Side-chain replacements in a minibinder against a bacterial protein

The target was a bacterial pyridoxamine 5'-phosphate oxidase N-terminal domain-containing protein.

Target sequence: MADTKVDLKKVLERLFVTERLAVLATGGDSGPYTSLMSVAVTPDLAQIFFVTDRSSRKYLNIIKNTEVALLFDNRCESGGDLQRTIAVTVLGRAEQVMEQEKAAFLETFLAVHPHLDSVVRSPSTVLVVVAVSSYLVVRGFDDVRELILQE

Starting minibinder sequence: MMSREELLREIEMWALSGPFKKYKKRVEEIKKVLAKPDGYEEALKMLEELKEKVDKEGRFKVRN

Predicted structure:
């Protein structure tokens, strides 16, 4: 009953402590495009945010189509053991953060990624927040569960 | 077991959570407790209580 939801939230929380890189998938006019992103996840699991260059293909795609996906996995932690493999597909909508909110998000982002200070300070850098719709959690390749944000 | 620095980071990330940043005031209360020399255990308990409250708000549903 409620045990599955608590279990899935704990799986995600544990994964996000160690996995700070995600594959971002964007669309737009030219079909799917993927890129590797340094990300931060809010602890209520409702938002994922990252920085990118305003001229990047991923950002131009997001302007035309705000629907995005992210892929997280634990391949480094699992050591190639398929029984321990966790893969998570996140679906959501990406938006640029308004200028008055940017500083709070960037302070948090730099706490997670302290080595990215110069990237964050660049005038061409934009902050994007993904409002999460769902997490599709696959464990051991065949245990498939979905956690859906209802708001 | 979280370090004090890891705990502070998680507490601060809660300030970005929730509609209209509704947990910001509670985050500041927890940070004040953590700042006390012996406040780690109480701050951790307060954070866990916040997580339980958020879970009871029922924002997520499991589907298979």
């Amino acid at each position: 009953m409620a045990d599955t939801k608590v279990d899935l939230k704990k799986v995600l929380e544990r994964l996000f402590v160690t996995e700070r890189l995600a594959v971002l998938a964007t669309g737009g006019d030219s079909g799917p495009y993927t890129s590797l992103m340094s990300v931060a996840v809010t602890p209520d699991l409702a938002q994922i945010f990252f920085v990118t260059d305003r001229s990047s293909r991923k950002y131009l795609n997001i302007i035309k189509n705000t629907e995005v996906a992210l892929l997280f996995d634990n391949r480094c932690e699992s050591g190639g053991d398929l029984q321990r493999t966790i893969a998570v597909t996140v679906l959501g909508r990406a938006e640029q953060v308004m200028e008055q909110e940017k500083a709070a998000f960037l302070e948090t982002f730099l706490a997670v990624h302290p080595h990215l200070d110069s990237v964050v300070r660049s005038p061409s850098t934009v902050l994007v927040v993904v409002a999460v719709s769902s997490y599709l959690v696959v464990r051991g390749f065949d245990d498939v569960r979905e956690l859906i944000l209802q708001e | 077991m979280m370090s004090r620095e890891e705990l502070l980071r998680e507490i601060e990330m809660w300030a970005l959570s929730g509609p209209f940043k509704k947990y910001k005031k509670r985050v500041e209360e927890i940070k004040k407790v953590l700042a006390k020399p012996d406040g780690y255990e109480e701050a951790l308990k307060m954070l866990e209580e916040l997580k339980e409250k958020v879970d009871k708000e029922g924002r997520f549903k499991v589907r298979n």

All structures and effects on binding were computed, and none was measured.

We begin in the binder's first helix with L16E, which was predicted to destabilize the complex severely. The leucine had rested against the target's F49, A104, F105 and T108, a largely nonpolar patch. With glutamate there, the binder could not be placed reliably on the target. Burying a carboxylate without a positive partner is costly, which probably explained the loss, and the leucine was kept.

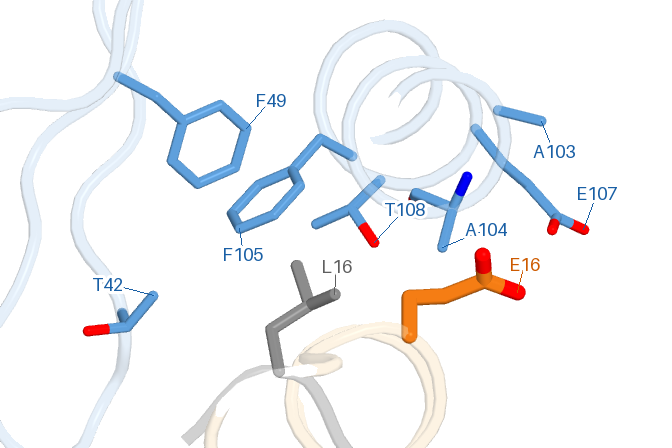
L16E laid onto the earlier design's pose near target F49, A104, F105 and T108, with the old side chain gray, the new one orange and target residues blue. Here and below, any dashes link polar atoms that lie close in one sampled model; the discussion ignores those that don't recur across predictions.

The next variant combined F60M, V62A and N64G, and its predicted affinity was far lower than that of the starting design. In the binder's strand, F60 had lain against target K9, L45, Y135, L147 and L149, and V62 against T4, K5 and L8, while the binder's N64 only grazed the surface. No dependable binding mode emerged. Lost hydrophobic bulk along the strand was a plausible cause, although no single replacement could be blamed.

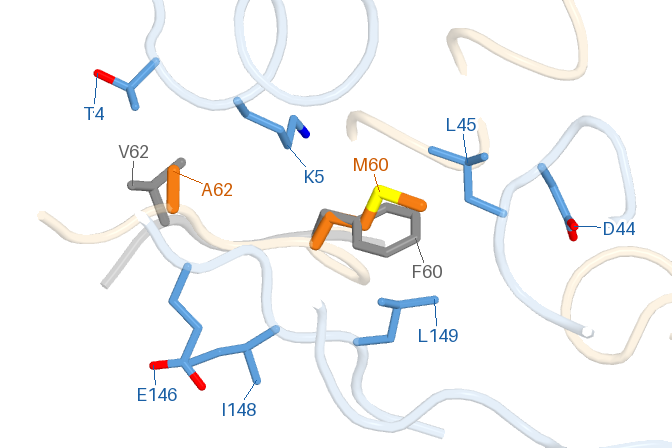
F60M and V62A, with target T4, K5, L45, I148 and L149.

With F60Y alone, the modelled interface improved. Tyrosine kept an aromatic ring against target K9, L147 and L149, gave up L45 and Y135, and packed against K5 where there had been a backbone hydrogen bond. It also made a hydrogen bond to the backbone of target D44. A ring that could both pack and reach a polar partner seemed to suit this site, and the variant became the best design so far.

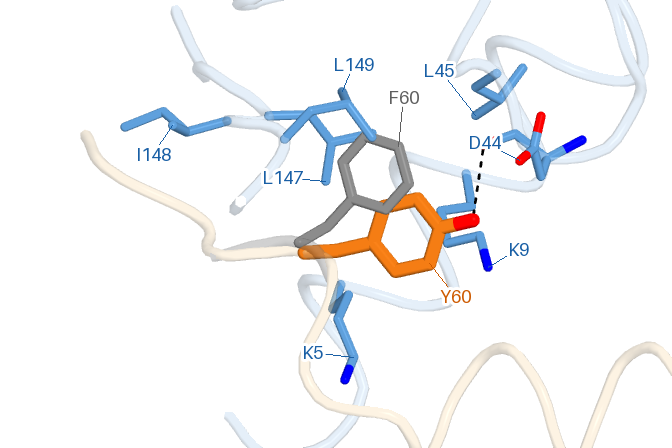
F60Y among target K5, K9, D44, L147 and L149.

Added to that design, R9V, E12M and K21A were together predicted to stabilize the complex. Valine at position 9 kept the contact with target A111 and removed a positive charge near target R20. Methionine at 12 reached target E107, T108 and A111, where glutamate had made no lasting contact, while alanine at 21 let go of target E101. Less repulsion and more nonpolar packing may both have helped, but their shares could not be separated. All three replacements were carried forward.

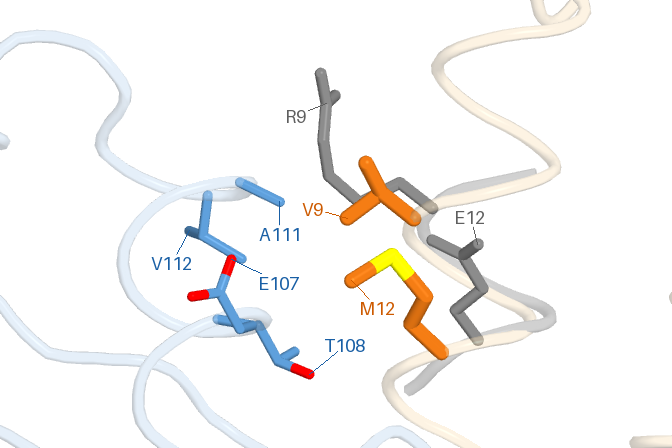
R9V and E12M beside target E107, T108, A111 and V112.

Next came M13L, and predicted affinity was higher. Like methionine, leucine touched target P43, F49 and T108, but it exchanged A40 and V41 for V112, which the binder's V9 now reached too. The branched, less flexible leucine may have seated the binder's helix more snugly against the target's. This became the best design so far.

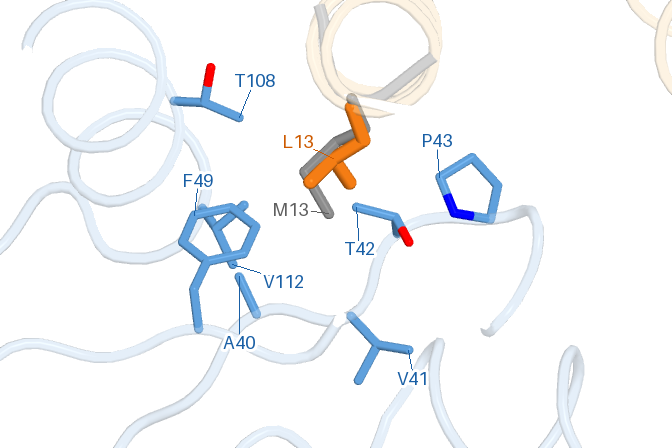
M13L with target A40, V41, P43, F49, T108 and V112.

When S3T, L13A and Y60F were made together, the modelled interface deteriorated sharply, and the binder's position became uncertain. Its S3 had had no regular partner on the target, so suspicion fell on the other two positions. Alanine removed most of the side chain that had met target P43, F49, T108 and V112, and phenylalanine lacked the hydroxyl for bonding to the target's D44 backbone. This variant alone could not apportion the damage, and it was dropped.

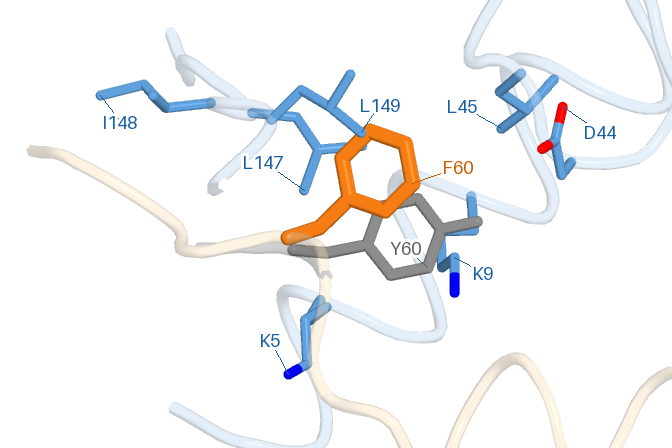
Y60F near target K5, K9, D44, L147 and L149.

D55E, in the binder's third helix, gave much lower predicted affinity than the best design so far. Aspartate had formed a salt bridge with target K9. Glutamate still touched that lysine, but the bridge was gone and its charge lay near the target's acidic D7 and E13. One extra methylene apparently carried the same charge from an attractive spot into a repulsive one, so aspartate stayed.

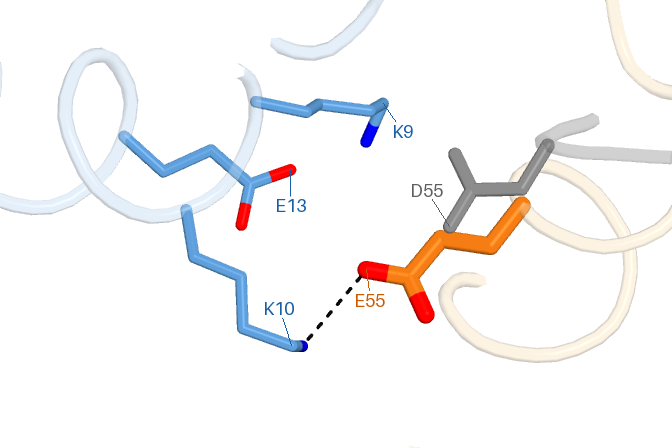
D55E facing target K9, K10 and E13.

The charge reversal R59E, in the loop before the binder's strand, was predicted to destabilize the complex greatly. Arginine had lain against target D44 and formed a salt bridge with it, while its backbone hydrogen-bonded to that of target Q150. Glutamate held no persistent contact with the target, as might be expected of an acid offered to another acid. It was not retained.

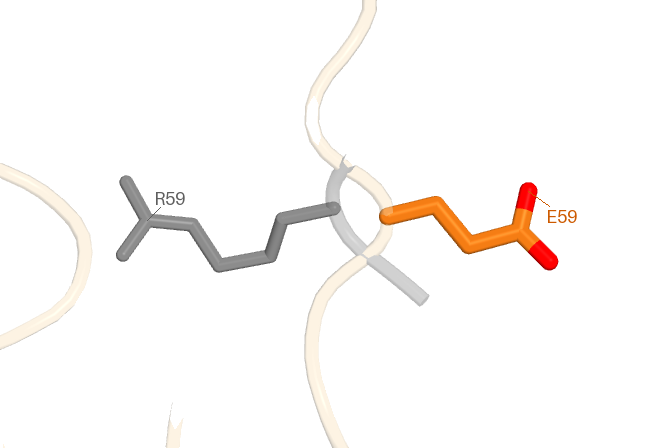
R59E, with the earlier binder laid onto the new pose.

Back in the first helix, L16P made the modelled interface deteriorate badly. No reliable arrangement of the two proteins was found, so there were no new contacts to inspect. Proline lacks the amide hydrogen that a helix uses for bonding, and it would hardly cover target F49, A104, F105 and T108 as leucine had. Either shortcoming could have mattered.

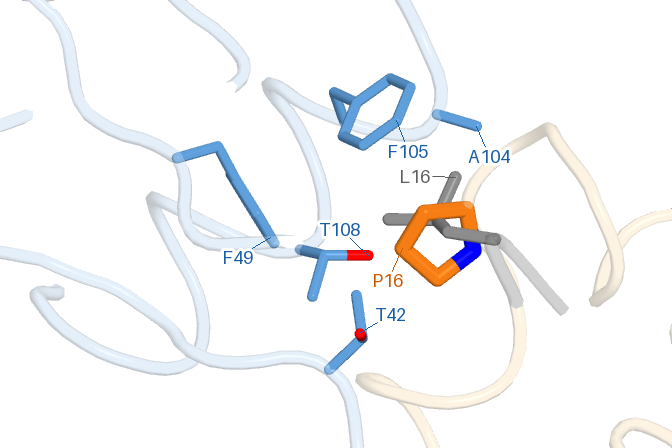
L16P beside target F49, A104, F105 and T108.

With R59N, predicted affinity was far lower than for the best design so far. Asparagine preserved the backbone hydrogen bond to target Q150 but lost the packing and salt bridge with D44, and the binder's Y60 lost its bond to the backbone of that same aspartate. Because asparagine is neutral, repulsion alone could not account for the losses at this position. The arginine itself appeared to contribute.

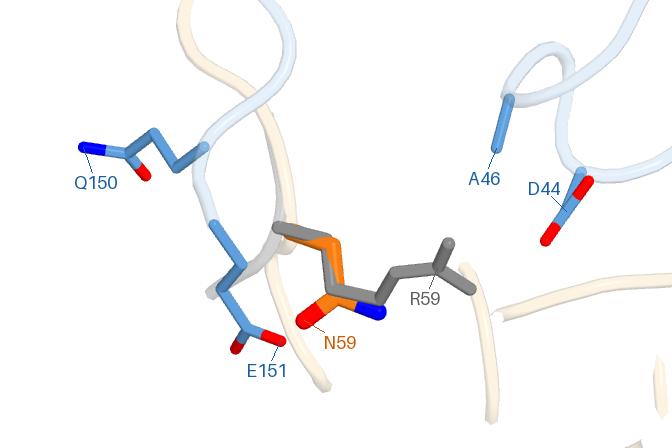
R59N with target D44, A46, Q150 and E151.

W14Y, an exchange of aromatic residues in the first helix, was predicted to destabilize the complex strongly. Tryptophan had covered target P43 and D44, whereas tyrosine reached only P43. The binder's R59 also lost its salt bridge to D44, and new contacts from binder V54 and K61 evidently did not compensate. The larger indole may have helped organize the binder around the target's aspartate, and tryptophan remained.

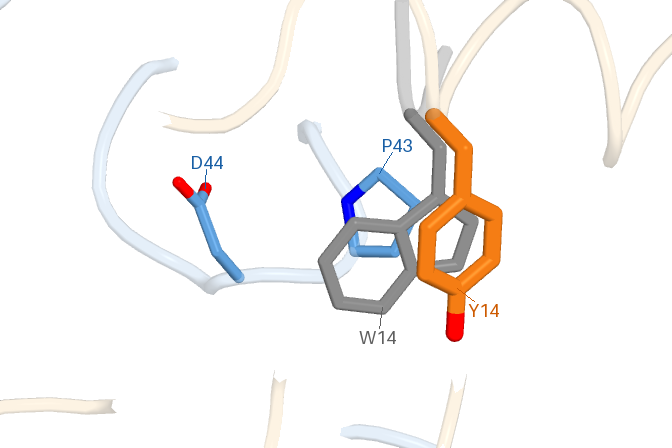
W14Y next to target P43 and D44.

Just past that helix came S17H, with which the modelled interface deteriorated steeply. The small serine had sat against target D44, and with histidine the binder found no well-defined placement. A bulky ring may simply not have fitted so near the target's loop, where the backbone of binder G18 had also bonded to D44. The variant was set aside.

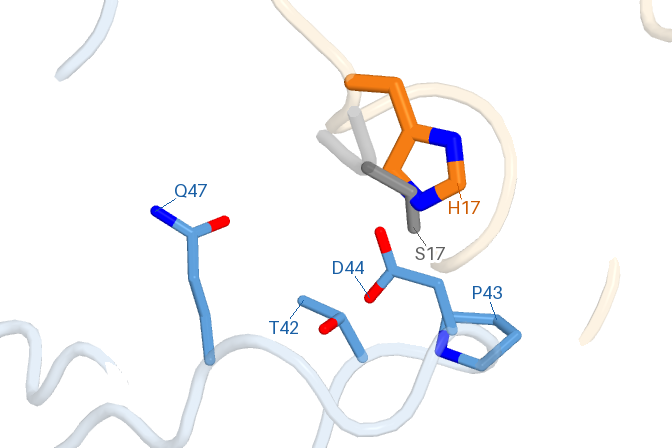
S17H near target T42, P43, D44 and Q47.

For R59S, predicted affinity was much lower. Serine, like asparagine, held the backbone bond to target Q150 while the interactions of binder positions 59 and 60 with target D44 disappeared. An acid, an amide and a small alcohol had now all fared poorly here, suggesting a need for arginine's reach and positive charge. The best design so far was unchanged.

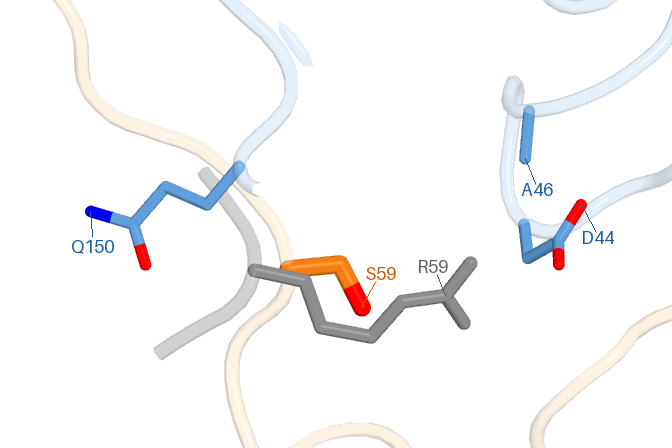
R59S with target D44, A46 and Q150.

M12A left predicted affinity essentially unchanged. Methionine had spread over target E107, T108 and A111, while alanine only brushed T108, so those contacts seemed to be worth little. This suggested that the earlier gain from R9V, E12M and K21A owed more to something else, perhaps the removal of charged side chains, than to methionine's packing. With no advantage to alanine, M12 stayed.

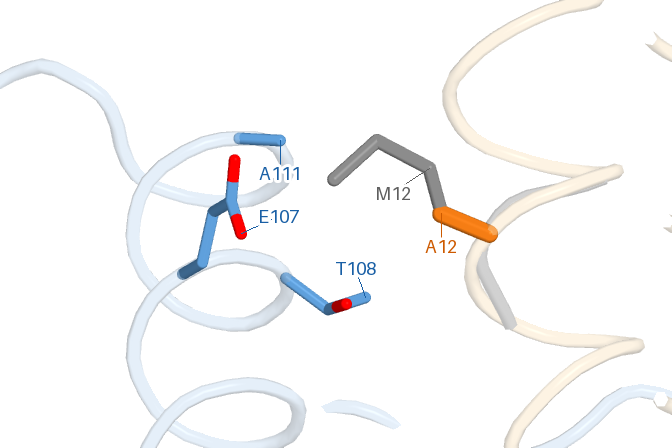
M12A beside target E107, T108 and A111.

The replacement L16A was predicted to destabilize the complex by a wide margin. Alanine still touched target F105 but no longer reached F49, A104 or T108. Since alanine is uncharged and comfortable in a helix, the simplest reading, consistent with glutamate and proline as well, was that this patch needed a sizeable hydrophobic side chain to fill it.

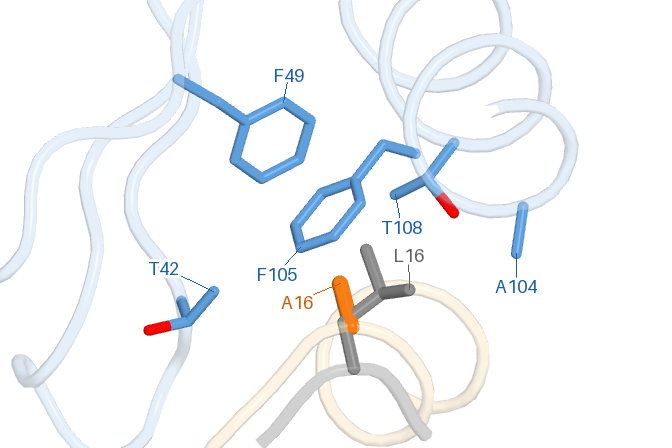
L16A with target F49, A104, F105 and T108.

With L13A on its own, the modelled interface deteriorated drastically. Leucine had bridged target P43, F49, T108 and V112, and without it the binder could not be positioned with any certainty. This replacement was therefore enough to account for the earlier loss with S3T, L13A and Y60F, though that did not clear the other two. Methionine had served here and leucine had served better, so nonpolar bulk and shape both seemed to count.

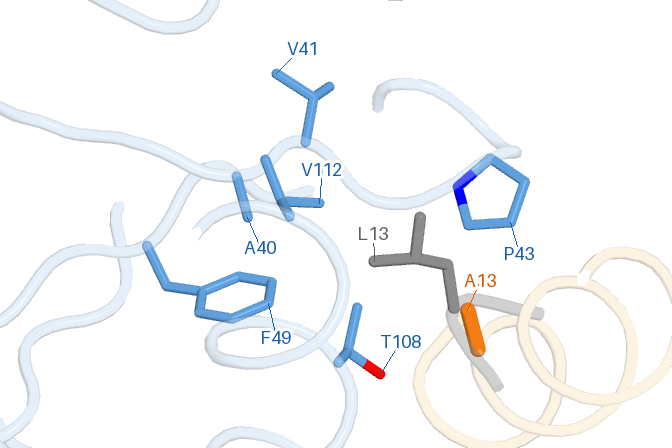
L13A among target P43, F49, T108 and V112.

The best design overall carried R9V, E12M, M13L, K21A and F60Y. Its predicted affinity was far higher than that of the starting design, and its interface was modelled with confidence.

Final sequence: MMSREELLVEIMLWALSGPFAKYKKRVEEIKKVLAKPDGYEEALKMLEELKEKVDKEGRYKVRN

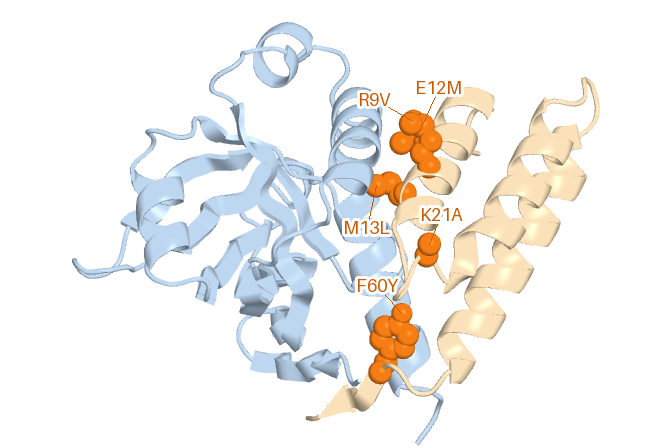
The whole final complex, with the target pale blue, the binder pale orange and the side chains that differ from the start as orange spheres.

So what did this target want from a binder? Along the first helix, the predictions favored leucines at binder positions 13 and 16, covering the nonpolar surface around target F49 and T108. Position 12 accepted methionine or alanine, and an uncharged residue at 9 was part of a favorable combination. Around target D44, they favored the binder's large W14, small S17 and positively charged R59, with tyrosine at 60 supplying both a ring and a hydrogen bond. The short aspartate at binder position 55 suited target K9.

In the modelled strand, binder K61 and R63 paired backbone to backbone with target I148 and E146, and binder V62 met target T4, K5 and L8, although none of these was tested alone. The predictions argued against shrinking either leucine, placing an acid or proline at 16, adding bulk at 17, trimming 60 and 62 together, or giving up the arginine at 59. Even conservative replacements, tyrosine at 14 and glutamate at 55, carried large predicted costs, so each side chain needed a suitable reach as well as suitable chemistry.